The target was a PepSY-like domain-containing protein from Vaginella massiliensis: MKLKNAILGFAIMLGANAFAQKTTVATSELPESARTFIVNNFGKNKIAHATKESKMGRLKEYKVYLNNGTKIEFDANGNWEEIDAKQKAVPNKIIPQKIVNHVKKAFPRAKIVKIERDRKGFDVELSNGLDLKFNPQADFLRIED

The starting binder was an antibody Fv: VH: QVQLQHSGGGLEQPGGSLRISCAASGFAVSSRDMSWVRQAPGKGLQWVSTIRSSRGRTHYADSVRGRFTVSRDTSKNMVYLQMNSLRVEDTALYYCVKVTSIGYFWGQGTLVTVSS VL: DIQMTQSPATLSVSPGETVTLSCRASQSILRYAAWYRHKAGQAPMILVSGLSGRQSGAPARFSGSGYGTEFTLTITSLQSEDFAVYYCLQDFDDHWTFGQGTKVEVK

Structure prediction before any mutation:
Amino acid sequence: MKLKNAILGFAIMLGANAFAQKTTVATSELPESARTFIVNNFGKNKIAHATKESKMGRLKEYKVYLNNGTKIEFDANGNWEEIDAKQKAVPNKIIPQKIVNHVKKAFPRAKIVKIERDRKGFDVELSNGLDLKFNPQADFLRIED
Amino acid sequence: QVQLQHSGGGLEQPGGSLRISCAASGFAVSSRDMSWVRQAPGKGLQWVSTIRSSRGRTHYADSVRGRFTVSRDTSKNMVYLQMNSLRVEDTALYYCVKVTSIGYFWGQGTLVTVSS
Amino acid sequence: DIQMTQSPATLSVSPGETVTLSCRASQSILRYAAWYRHKAGQAPMILVSGLSGRQSGAPARFSGSGYGTEFTLTITSLQSEDFAVYYCLQDFDDHWTFGQGTKVEVK
Repeated sequence: MKLKNAILGFAIMLGANAFAQKTTVATSELPESARTFIVNNFGKNKIAHATKESKMGRLKEYKVYLNNGTKIEFDANGNWEEIDAKQKAVPNKIIPQKIVNHVKKAFPRAKIVKIERDRKGFDVELSNGLDLKFNPQADFLRIED
Repeated sequence: QVQLQHSGGGLEQPGGSLRISCAASGFAVSSRDMSWVRQAPGKGLQWVSTIRSSRGRTHYADSVRGRFTVSRDTSKNMVYLQMNSLRVEDTALYYCVKVTSIGYFWGQGTLVTVSS
Repeated sequence: DIQMTQSPATLSVSPGETVTLSCRASQSILRYAAWYRHKAGQAPMILVSGLSGRQSGAPARFSGSGYGTEFTLTITSLQSEDFAVYYCLQDFDDHWTFGQGTKVEVK
């Protein structure tokens, strides 16, 4: 009985230690830059929950889920890397204007529902299912899909 | 037309290794999140792993973390699941799933059997 | 992880009947539940989702509803191909979780 409880408790701790690469965080534990970004761009939406993810003890990212279904991923410093608005439009002020203009011209009935960025540029997903690639200067490269 | 062709399933012993594959056509695997989902005999569906689109970040269910590795080869348009330290409970039909804003697309699956 | 709990486990009904399947999430997932039909020997077929609504090609007799933690799938006028196992799924976060399934079988 005690060994089975210890094994269950140990498995829970191992699960939590395996999830030490992913743990729940309170809003106050998010970087101030991430909290400010959310307020400035999603102000009326409350944080539903947030997690942090580490690999080999190093913090890699924060994930924030808003009450409107939007997921925002931030790097360890609180800079956004991905915004997934599900079926809603990503607010245009977050998106480089060249990307907004390209999508409006080429796909006037589609919305930008997801945007990712890194050193190689931007990946943009539209509500019609297309995935568009842009370089770091926000010049259009290609459609993938 | 989207197609997801599975290969690499088979019989292995506990502790063994196996790589299963999913060949995609009609879309680039780098443009979409790709997931592995499995179903053990007589059981429900279980999510196994996801490889995210542009940055290739990976996520794993607890039951496979540290033993399985999802990867992709964009030049061959393939998604892989490398399964190490196999256990009897890994016996299942494994499905590759394309994830998009307009739907989820499943292949036919490949059977992995782990028994001594 | 977000737990998805389906009820009933098994439902015995006749062709032509209308049925409602239930799914409960352990926390709010807004509208982001999906429903699959799975027949033995076939790939699971998505029917409805909060992400995209009814899947193209899914019969109109399937409708989903729900918000927050409570979700339903309604099947009107059951057909012979509808005797299968149905799963709910949350796709709200990155760690998908499925319900345990509801088997719909002929009475």

The site lay mostly on the target's strands and was rich in charge. Heavy-chain R52, R55 and R57 in CDR-H2 formed salt bridges with a target cluster of E61, E73, E81, E82 and E116, while heavy-chain R32 paired with target E125 and D145. Light-chain L30, Y32, L51 and F92 rested against a neighbouring patch that included target H49, Y65, G69 and K86. Residues are numbered sequentially along each chain, and those labelled heavy-chain or light-chain belong to the antibody. All structures and effects on binding here are a model's estimates, not measurements.

The first mutant combined light-chain D93->S and D94->N in CDR-L3, and its predicted affinity fell. D93 had packed against target Y65, and D94 had formed salt bridges with target K63 and K71, despite lying near the like charge of target E73. The mutant could not be placed on the target with confidence. Serine and asparagine can hydrogen-bond but carry no charge, so losing the attraction to the lysines was a plausible cause.

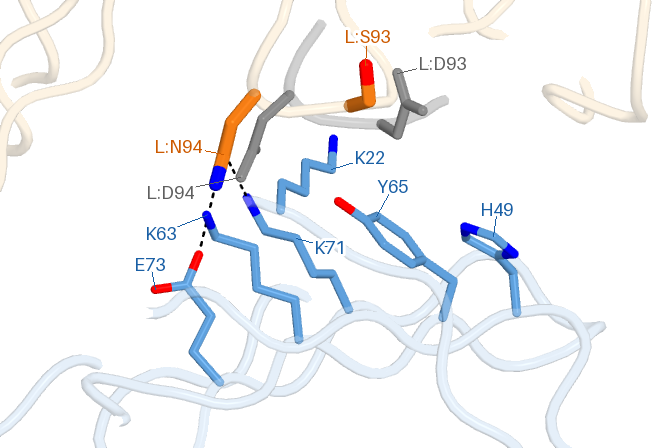
Light-chain D93->S and D94->N near target K63, Y65, K71 and E73, with old side chains gray, new ones orange and target residues blue. Here and below, any dashes link polar atoms that lie close in one sampled model; the discussion ignores those that don't recur across predictions.

With heavy-chain S53->H and light-chain L30->T and Y32->W, predicted affinity dropped below that of the starting design, which remained the running best. In CDR-H2, S53 had hydrogen-bonded to target E116. In CDR-L1, L30 had leaned on target N67 and N68, and Y32 on target G69 and K86. No reliable pose emerged. The larger histidine and tryptophan may have fitted poorly, or threonine may have covered too little surface.

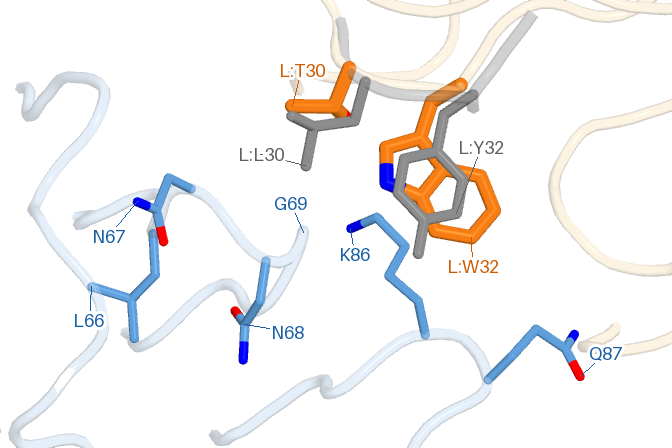
Light-chain Y32->W and L30->T, overlaid on the earlier pose, near target N67, N68, G69 and K86.

Heavy-chain I102->S, alone in CDR-H3, lowered predicted affinity. The isoleucine had only grazed target S127, N128 and G129, yet the serine version had no dependable binding mode. Such faint contacts did not explain the loss.

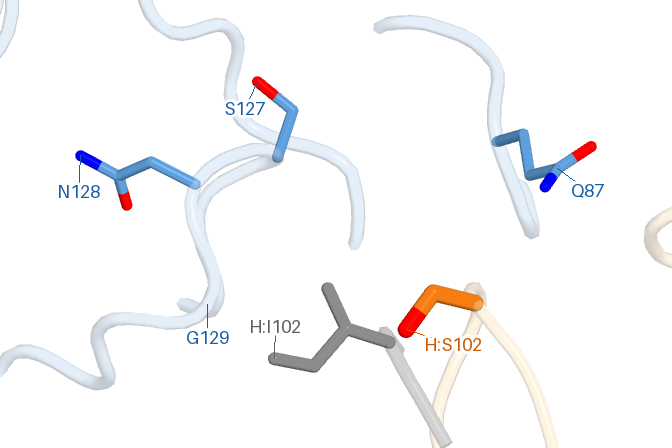
Heavy-chain I102->S beside target Q87, S127, N128 and G129.

Pairing heavy-chain S54->G with light-chain D94->L also reduced predicted affinity, and left the complex uncertain. Glycine removed the CDR-H2 hydroxyl that had bonded to target E116 and D123. Leucine put a hydrocarbon where aspartate had paired with target K63 and K71. Either change could have left charged target groups short of a partner.

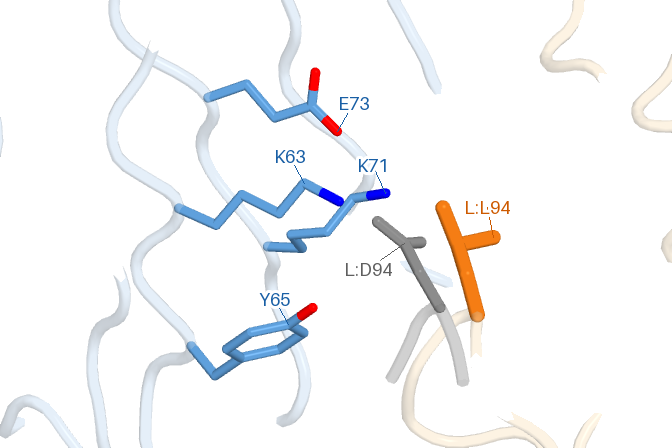
Light-chain D94->L, overlaid on the earlier pose, among target K63, Y65, K71 and E73.

Next came heavy-chain R57->S with light-chain H95->P, for which predicted affinity fell. R57 had reached target E61, E73 and E81 with its long, positive side chain, something serine cannot do. H95 had merely brushed target K22, although proline might have altered the CDR-L3 backbone. With no trustworthy pose, the two effects could not be separated.

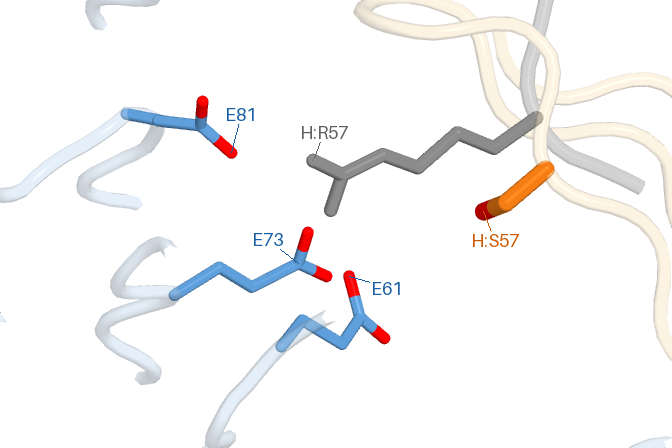
Heavy-chain R57->S facing target E61, E73 and E81.

The mutant carrying heavy-chain R32->Y and light-chain D94->L lost predicted affinity. In CDR-H1, R32 had made salt bridges to target E125 and D145 and a hydrogen bond to the backbone of target G129. D94 had bridged target K63 and K71. Both replacements were neutral, and giving up ion pairs on both chains may be why the model found no convincing placement.

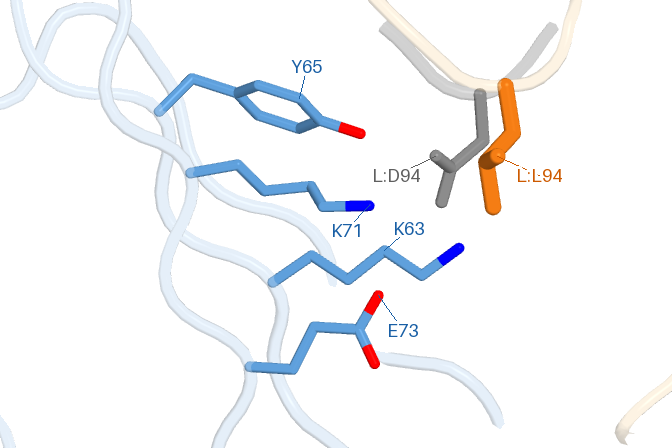
Light-chain D94->L, laid onto the earlier pose, near target K63, K71 and E73.

Predicted affinity also declined when heavy-chain S30->D was tried alone in CDR-H1. The serine had made only glancing contact with target K133, and the mutant's pose was unresolved. Because adjacent heavy-chain S31 rested on target E144, the new carboxylate may have been repelled by the target's acidic C-terminal end.

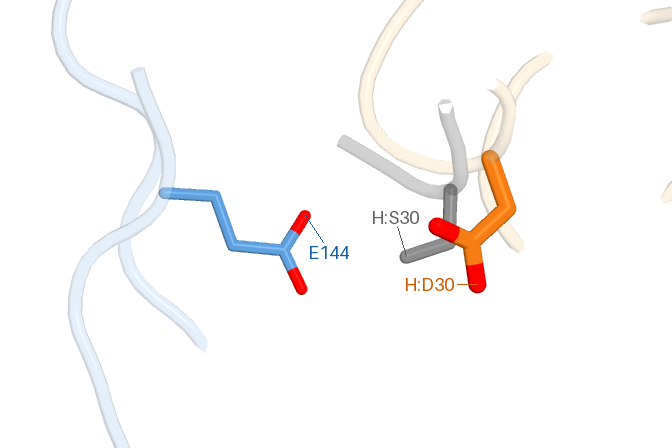
Heavy-chain S30->D near target E144.

Light-chain A33->Y in CDR-L1 raised predicted affinity, and this mutant became the running best. Neither side chain made steady contact with the target, but the pose shifted. New salt bridges joined heavy-chain R32 to target D131 and heavy-chain R55 to target E81, and heavy-chain S101 gained a hydrogen bond to target D84. Heavy-chain S54, R57 and H59 lost their bonds to target E116, E81 and K63, respectively. The ring presumably acted indirectly, perhaps by changing how the antibody's loops sat together.

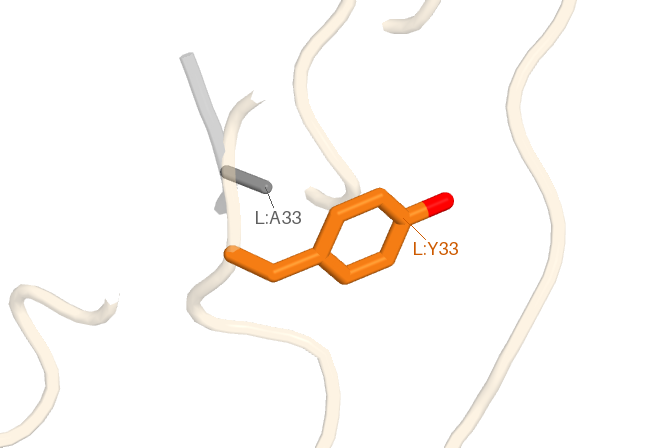
Light-chain A33->Y, with no target residue close enough to be drawn.

On that background, heavy-chain R32->I with S101->T sent predicted affinity sharply down. R32 had been lying against target E125, pairing with it and target D131, and bonding to the backbone of target G129. Isoleucine offers neither charge nor a side-chain hydrogen-bond donor. In CDR-H3, S101 had bonded to target D84 and packed on target K86, where threonine's extra methyl might have been awkward. The model could not settle on a complex.

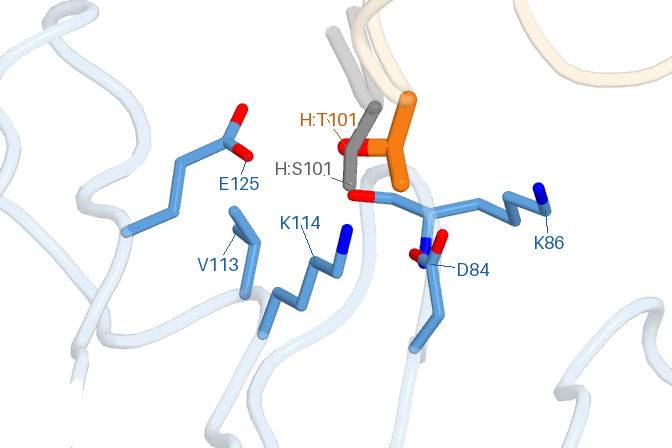
Heavy-chain S101->T, overlaid on the earlier pose, near target D84, K86 and E125.

Heavy-chain S30->R and R32->Y, together with light-chain F92->Y, produced a large fall in predicted affinity and no credible pose. S30 had scarcely reached target E144, and an arginine there did not rescue a mutant lacking the R32 bridges to target E125 and D131. F92, which had packed on target H49 and Y65, acquired a hydroxyl that may not have suited that spot. Every replacement of R32 had accompanied a loss, suggesting that its charge mattered, though it was never changed alone.

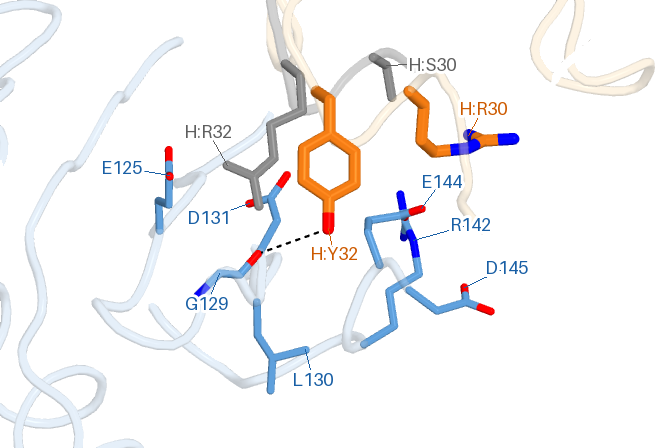
Heavy-chain R32->Y and S30->R near target E125, G129, D131, E144 and D145.

Heavy-chain G26->A and F27->W plus light-chain Y32->R left predicted affinity about level, so the running best stayed as it was. In CDR-H1, position 26 still only skimmed target D145, while W27 packed against it more fully than phenylalanine had. Light-chain R32 kept the tyrosine's hydrogen bond to the backbone of target G69, but gave up packing on target Y65 and K86 and brought a positive charge near that lysine. As the pose shifted, heavy-chain S101 gained a hydrogen bond to target E125 and heavy-chain R32 lost its bridge to target D131. Gains and losses appeared to cancel.

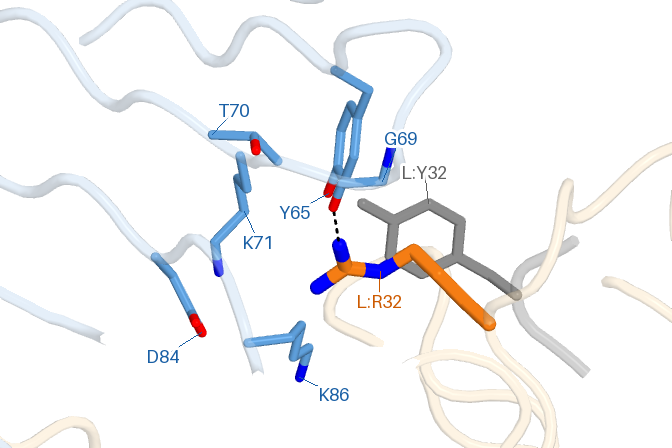
Light-chain Y32->R beside target Y65, G69, K71 and K86.

Predicted affinity rose with heavy-chain A28->S and T100->S, and both were carried forward. Position 28 in CDR-H1 still packed on target E144, and position 100 in CDR-H3 still made only marginal contact with target E125. The changes lay elsewhere. Heavy-chain R57 recovered its bridge to target E81, and heavy-chain R52 no longer sat near the like charge of target K63. Heavy-chain S101 traded its contacts with target D84 and K86 for a backbone hydrogen bond to target Q87. Small loop adjustments may have been responsible.

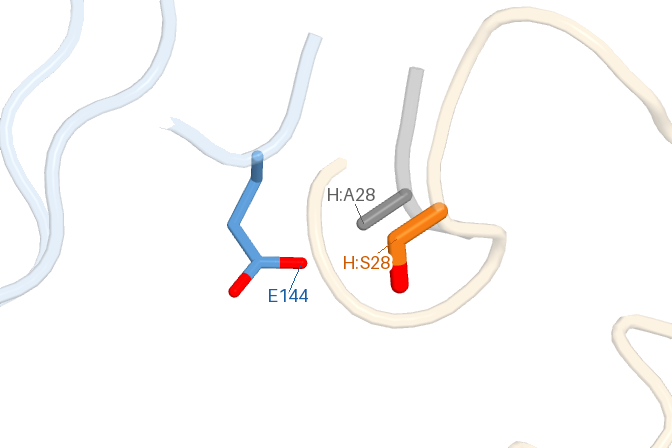
Heavy-chain A28->S next to target E144.

Adding heavy-chain I102->N and light-chain L51->N lifted predicted affinity, giving a new running best. The isoleucine had by then been packing on target G129, whereas N102 lightly touched target Q87, N128 and G129. In CDR-L2, N51 packed on target K86 as leucine had. Amides may have suited these polar loops, but the contacts did not explain the gain: light-chain S52 lost a hydrogen bond to target Q87, and heavy-chain R52 was again near target K63. Despite the earlier serine result, heavy-chain position 102 evidently did not have to be hydrophobic, at least on this background.

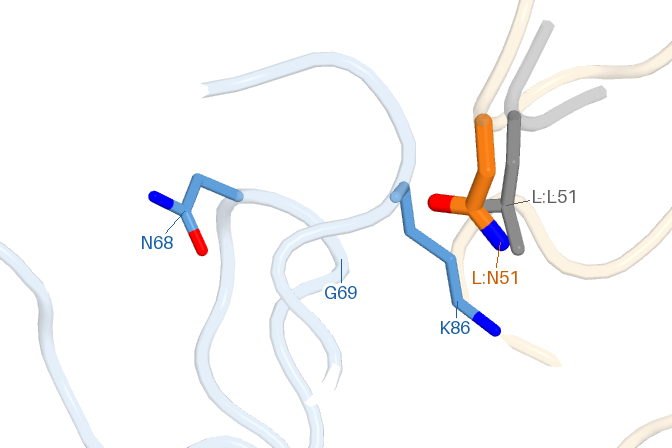
Light-chain L51->N near target N68, G69 and K86.

Heavy-chain V99->S with light-chain Y33->F and N51->F increased predicted affinity, and all were kept. Position 99 in CDR-H3 and position 33 in CDR-L1 had no steady target contact before or after. F51 packed on target G69 as well as K86, plausibly because a flat ring can cover both exposed glycine backbone and the hydrocarbon stem of a lysine. Light-chain D93 gained packing on target Y65, and heavy-chain R52 was clear of target K63. A hydrogen bond to the backbone of target N67 passed from light-chain R31 to light-chain Y67 in the framework. No single mutation could be credited.

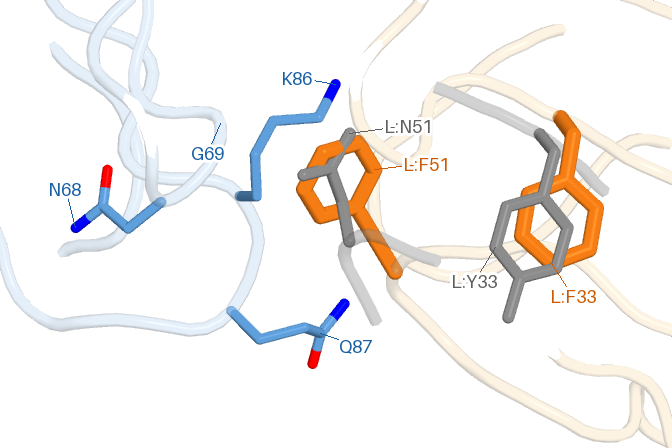
Light-chain N51->F and Y33->F near target N68, G69, K86 and Q87.

That mutant was the best overall, with a confidently modelled interface and a predicted affinity far above the start. It carried heavy-chain A28->S, V99->S, T100->S and I102->N, and light-chain A33->F and L51->F.

Its sequences were: VH: QVQLQHSGGGLEQPGGSLRISCAASGFSVSSRDMSWVRQAPGKGLQWVSTIRSSRGRTHYADSVRGRFTVSRDTSKNMVYLQMNSLRVEDTALYYCVKSSSNGYFWGQGTLVTVSS VL: DIQMTQSPATLSVSPGETVTLSCRASQSILRYFAWYRHKAGQAPMILVSGFSGRQSGAPARFSGSGYGTEFTLTITSLQSEDFAVYYCLQDFDDHWTFGQGTKVEVK

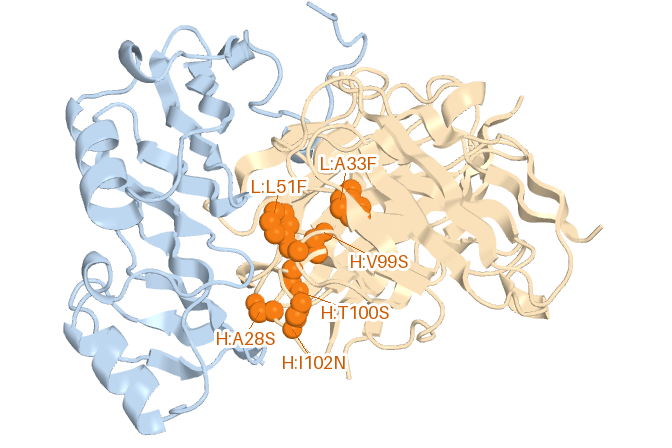
The whole final complex, with the target pale blue, the binder pale orange and side chains that differ from the start as orange spheres.

For this target, the predictions favored matching charge patch by patch. On the acidic side, that meant arginines: heavy-chain R32 for target E125 and D131, heavy-chain R52 for target E73 and E82, and heavy-chain R55 and R57 for target E81 and E61. Small hydroxyl side chains at heavy-chain 53, 54 and 101 added hydrogen bonds to target K114, E116, E82 and E125. On the basic side, light-chain D93 paired with target K22 and K63, and light-chain D94 with target K63. Aromatic rings at light-chain 32, 51 and 92 covered the target patch of H49, Y65, G69 and K86, and a ring at light-chain 33 appeared to help without steady contact.

The predictions disfavored aspartate at heavy-chain 30 and serine at heavy-chain 102, each tested alone. They also disfavored mutants that neutralized heavy-chain R32, heavy-chain R57 or light-chain D94, although other mutations always came along. The modelled gains came from keeping those charges and adjusting the residues around them.